# Minibinder variants against a CENP-V/GFA domain protein

The target was a CENP-V/GFA domain-containing protein from Paracoccaceae.

Target sequence: MSHDLTGHCLCGAVQVTVRNPAHELGACHCAMCRRWTGVAFVTLDVPEADLTVTGSEHIRSYASSDWAERSFCGTCGSALWYRLKPGVGPTDYYMAAGLLDDLSGQRLEREIYIDRKPGAFAFAGPTQQMTEAEFLATLQANPEE

Starting binder sequence: GPREDARAKARVRELIPEAAAVVRAPEHDSARRRALAGEILRLLPLMTEADKDEVRPGLFDLVPAFLALRKARRRAQ

The two are predicted to dock like this:
């Protein structure tokens, strides 16, 4: 049986339950994510249907574009997730892995914007890595359409 | 040079919302998406890091938006 993951912001006002959690974590090294979280934004990709949130009245959001937002706890400042606003179809929550109580079943598998990562640190790896240009080149992908 | 940087920045700023509209459209135009993306990728190296930083929020969001469209199309099949 899959085990639900539970988590909360630093002060506990926002709590989450993730059903059917993916095993893979991703990391983003872009300047926005570094500035927001201090190092790298390590996330679990959570389908909307698999997430339960309590304490939503404490959540604040920053609109990074007309159609994307970065949410955080308005009391303690904990980063919660990056999310595209609803649009063409269901959108996932790219949830801050640090919220989750027990990540022993997860592994860091992917890092994007690796060319923007400071030399001061590295994750243990191995990981699949993309530079900024390689990440943007995803928009040119052909074989799956 | 500074003129080339300014022209590339202005063009990328125009291309981002155009690409976003294509990616969000239910009638997905793959050829147009790829053409717009190719032009963006050609122009970025002409820009300074400071000017790239100004456009990066909009650029980043294009990829998750495209991936979300692919997920939605796969679920509909």

All structures and binding outcomes described here were predicted by computer, and none was measured.

## L41H

Histidine replaced L41 in binder helix 2, where the leucine lay against target L136, A137 and Q140. The variant was predicted to bind far worse than its parent, the starting design. H41 reached only target A133, suggesting that a polar ring was a poor match for this largely nonpolar helix face.

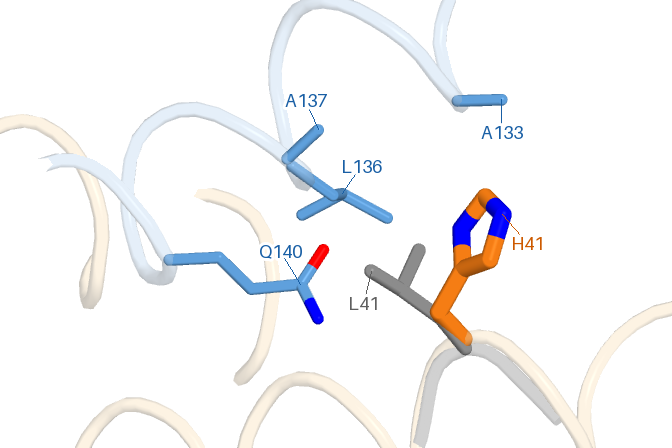
L41H, with the old side chain in gray, the new one in orange and target A133, L136, A137 and Q140 in blue. Each close-up shows one of several predicted models, with close polar atoms joined by dashes; the text counts only contacts that most of the models share.

## F66D

F66, in binder helix 3, contacted target T138, L139 and A141 and was changed to aspartate. This was expected to reduce affinity. The aspartate found no lasting partner, and the binder shifted on the target. A short, charged side chain probably could not cover the surface that the phenyl ring had buried.

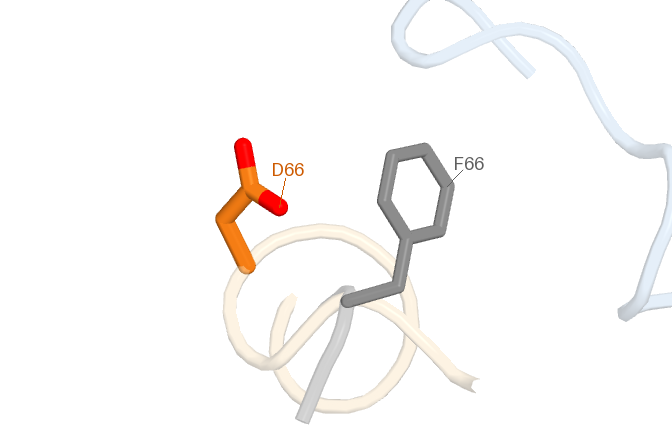
F66D, with the parent superimposed on the variant's pose.

## L69G

Glycine replaced L69, a binder helix 3 residue that only grazed target V88. The replacement was predicted to weaken binding. G69 made no persistent contact, and the binder moved. Since the leucine had touched so little, glycine's tendency to destabilize helices may have contributed.

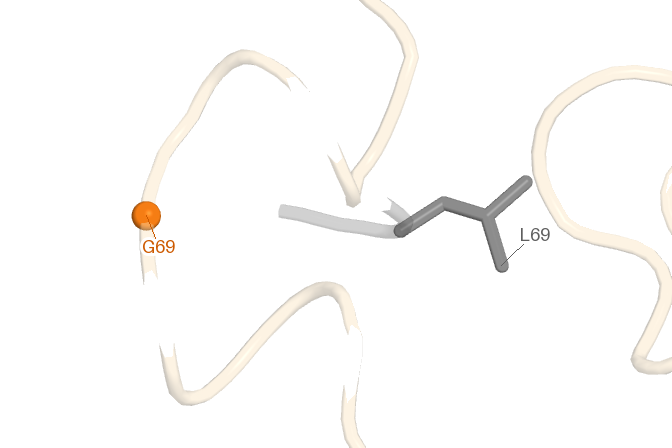
L69G, with the parent overlaid on the variant's pose.

## L41A

Binder L41, the partner of target L136, A137 and Q140, was shortened to alanine. Binding was predicted to be far weaker, and the variant could not be placed reliably on the target. Together with L41H, this suggested that the position needed both bulk and nonpolar character.

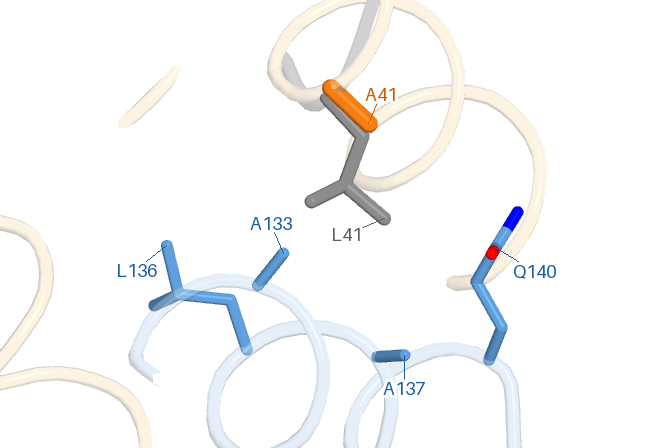
L41A laid onto the parent's pose, beside target A133, L136, A137 and Q140.

## A65F

A65, in binder helix 3, made marginal contact with target L84 and was replaced with phenylalanine. The variant was predicted to bind much worse. F65 nevertheless met target L84, G89 and P90, so added contact alone was no benefit. The rigid ring may have fitted awkwardly between the target's strand and loop.

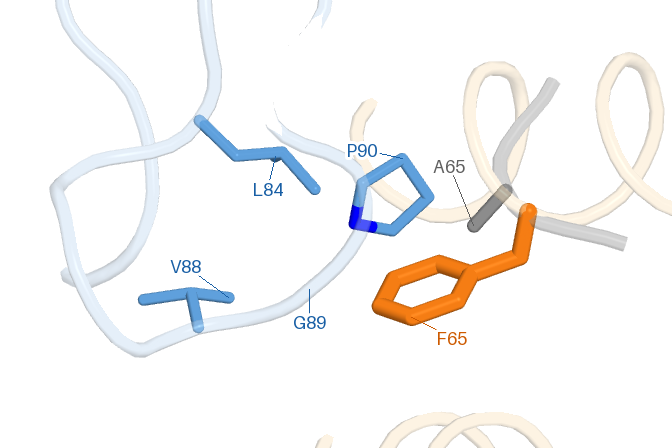
A65F near target L84, V88, G89 and P90, with the parent overlaid on the new pose.

## V63S

Serine replaced V63 of binder helix 3, which nestled among target F135, L136, T138 and L139. This was expected to reduce affinity sharply. S63 still touched target F135 and formed a hydrogen bond to T138, but it lost both leucines and the binder shifted. The polar bond apparently could not compensate for the lost hydrophobic packing.

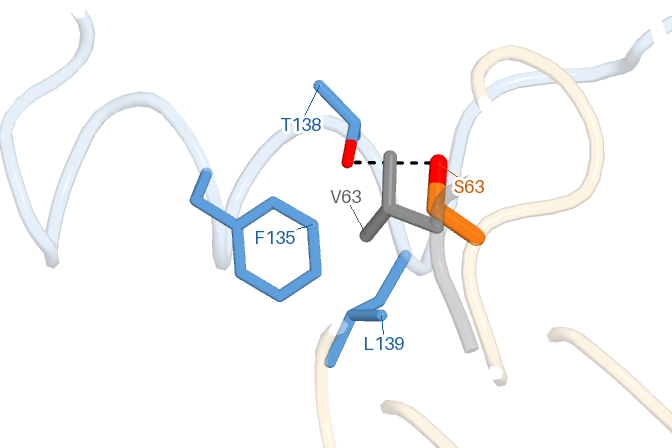
V63S near target F135, T138 and L139, with the parent superimposed on the new pose.

## A20F

The starting design was still the parent when A20, which touched target W67 from binder helix 1, was changed to phenylalanine. The replacement was predicted to strengthen binding, and this variant became the parent. F20 contacted both W67 and V88 of the target, while binder R24 gained a hydrogen bond to the backbone of target G87. A larger nonpolar side chain probably filled the space beside these loops better than a methyl group.

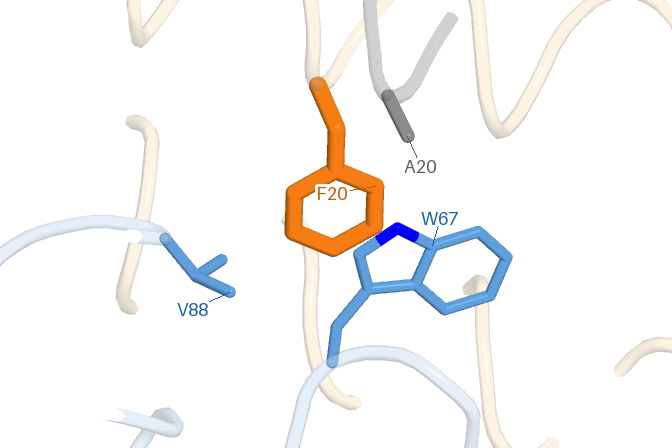
A20F beside target W67 and V88.

## A65L

In the A20F parent, leucine replaced binder A65, which only brushed target L84. The variant was predicted to bind better and became the parent, carrying both replacements. L65 rested against target L84 and V88, although binder F20 lost its contact with that valine. Smaller and more adaptable than phenylalanine, leucine may have fitted this hydrophobic patch more easily, though the two were tested in different parents.

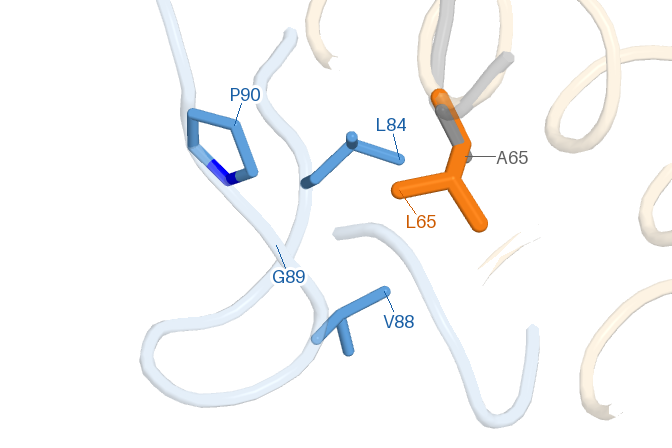
A65L beside target L84, V88, G89 and P90.

## L62Y

L62, in binder helix 3, leaned on target L139 and was replaced with tyrosine. This was predicted to weaken binding greatly. Y62 kept that contact, but binder L41 lost target A137 and binder V63 lost target T138. The larger, more polar side chain may have disturbed the neighboring packing.

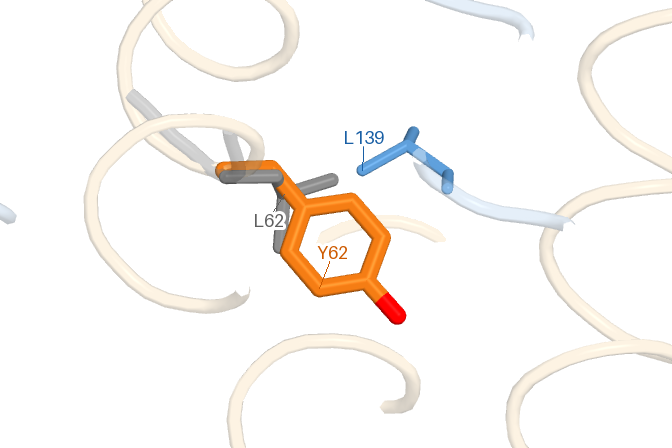
L62Y next to target L139.

## D5S

Serine replaced D5, a binder helix 1 residue with no sustained target contact. Predicted affinity was essentially unchanged, and the parent was kept. S5 also stayed clear of the target, which probably explained why removing the charge mattered little.

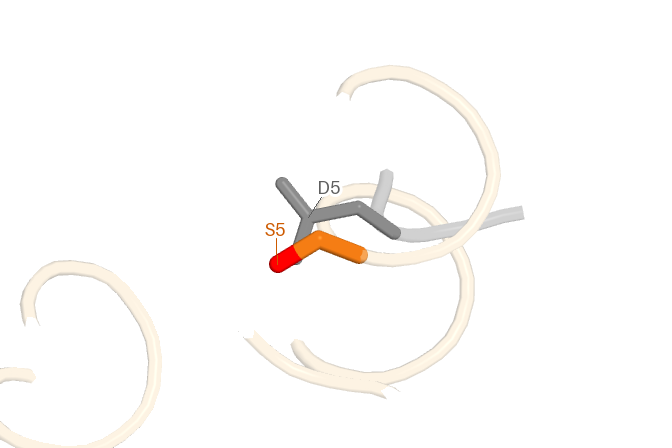
D5S, with no target residue near enough to be shown.

## L69V

Binder L69, which in the current parent contacted target P90, was changed to valine. The variant was predicted to bind about as well as the parent and was not carried forward. V69 preserved the contact. Set beside the earlier glycine result, this suggested that a smaller nonpolar side chain sufficed, whereas having none did not.

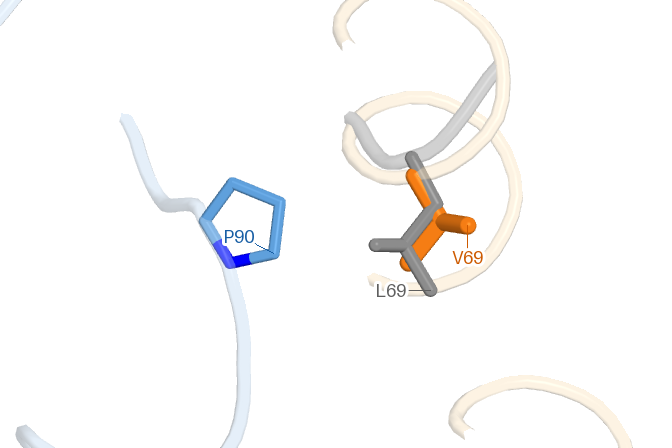
L69V next to target P90.

## R33I

R33, in binder helix 2, formed hydrogen bonds to the backbone of target L139 and A141. Its replacement with isoleucine was expected to reduce affinity severely. I33 merely skimmed target L139, and the binder changed position. The likely cause was the loss of arginine's reach and hydrogen-bond donors, which suit the exposed carbonyls at the end of a helix.

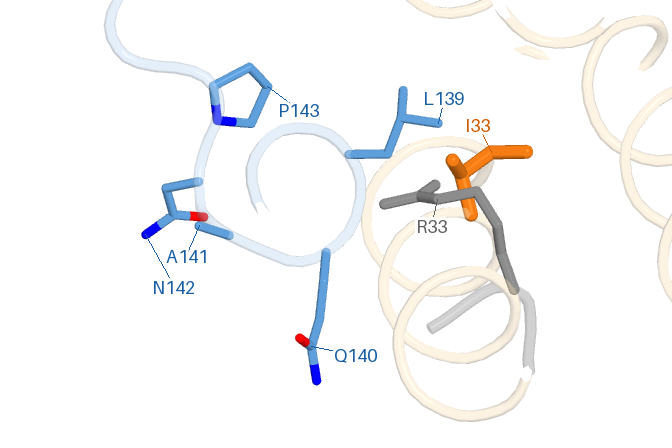
R33I alongside target L139, Q140, A141, N142 and P143.

## A37G

Glycine replaced A37 of binder helix 2, which sat against target L139. Binding was predicted to stay about the same, and the parent was retained. G37 made only glancing contact with target L139 and Q140, and binder V63 and F66 also lost touch with that leucine. The contacts did not explain why these losses were tolerated.

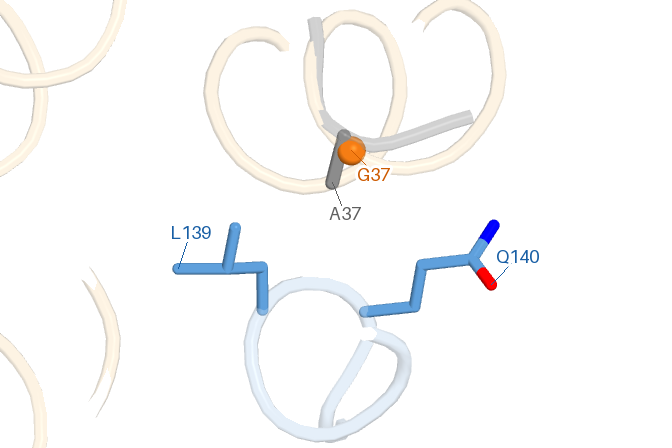
A37G beside target L139 and Q140.

## F20M

Binder F20, which lay against target W67, was changed to methionine. This was expected to leave affinity much as it was, and the parent kept F20. M20 maintained the tryptophan contact, suggesting that nonpolar bulk mattered more here than an aromatic ring.

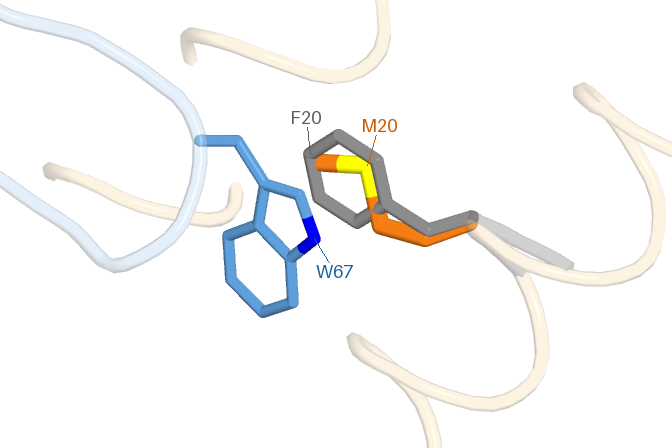
F20M next to target W67.

## P57Q

Glutamine replaced P57 of binder helix 3, which contacted target M32. The variant was predicted to bind far worse. Q57 still touched the methionine, but nearby binder F60 lost target I112 and F135. Proline may have set a local backbone shape that held F60 in its pocket.

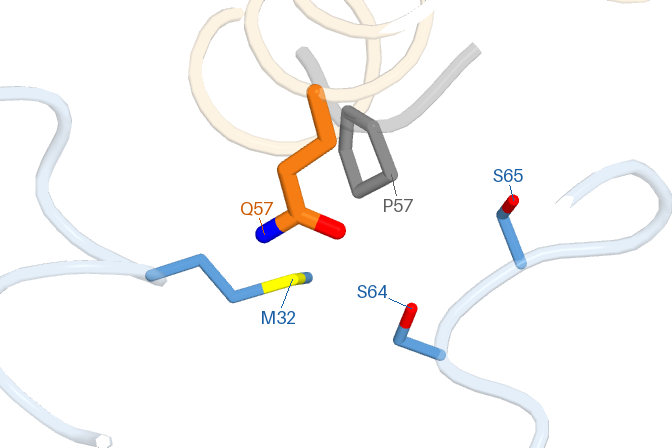
P57Q near target M32, S64 and S65.

## S30W

S30, in binder helix 2, touched target P143 and was replaced with tryptophan. The replacement was predicted to weaken binding greatly. W30 retained that contact without finding another partner, while binder R34 lost target Q140 and binder F60 lost target I112 and F135. The bulky ring may have altered packing further along the interface, although its own contacts did not explain the result.

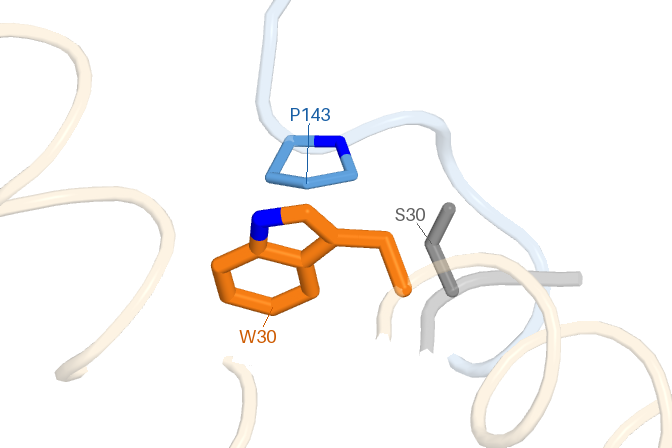
S30W next to target P143.

## A20F with A65L

The best design carried A20F and A65L. It was predicted to bind far better than the starting design, and its interface was modelled with confidence.

Final binder sequence: GPREDARAKARVRELIPEAFAVVRAPEHDSARRRALAGEILRLLPLMTEADKDEVRPGLFDLVPLFLALRKARRRAQ

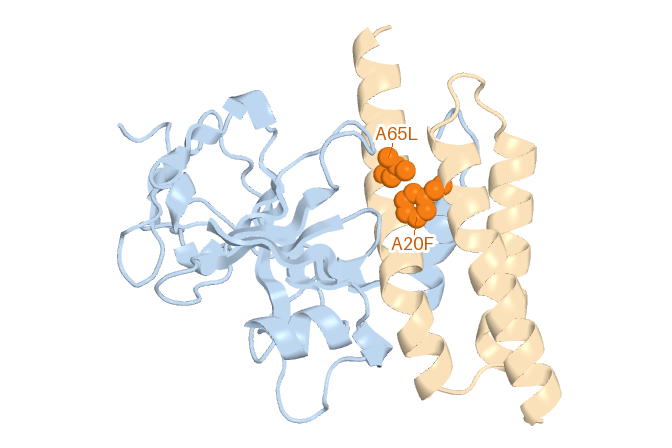
The final complex, with the target in pale blue, the binder in pale orange and the A20F and A65L side chains as orange spheres.

## What the predictions favored

The predictions favored a hydrophobic binder face against the target helix spanning E132 to Q140, built from binder L41, L62, V63 and F66. Binder R33 supplied hydrogen bonds to the backbone at the end of that helix. Proline was preferred to glutamine at binder position 57, near F60, which sat among target M32, Y82, I112, Y113 and F135. Binder F60 was not itself varied, nor was D61, which formed hydrogen bonds to target S65 and Y82.

The predicted gains came from nonpolar side chains of suitable size: phenylalanine at binder position 20 against target W67, where methionine served about as well, and leucine at position 65 against target L84 and V88. Binder positions 5, 37 and 69 tolerated serine, glycine and valine, respectively. The predictions disfavored small or polar residues at binder positions 41, 63 and 66, isoleucine at 33, glycine at 69, and the bulky aromatic rings tried at 30, 62 and 65.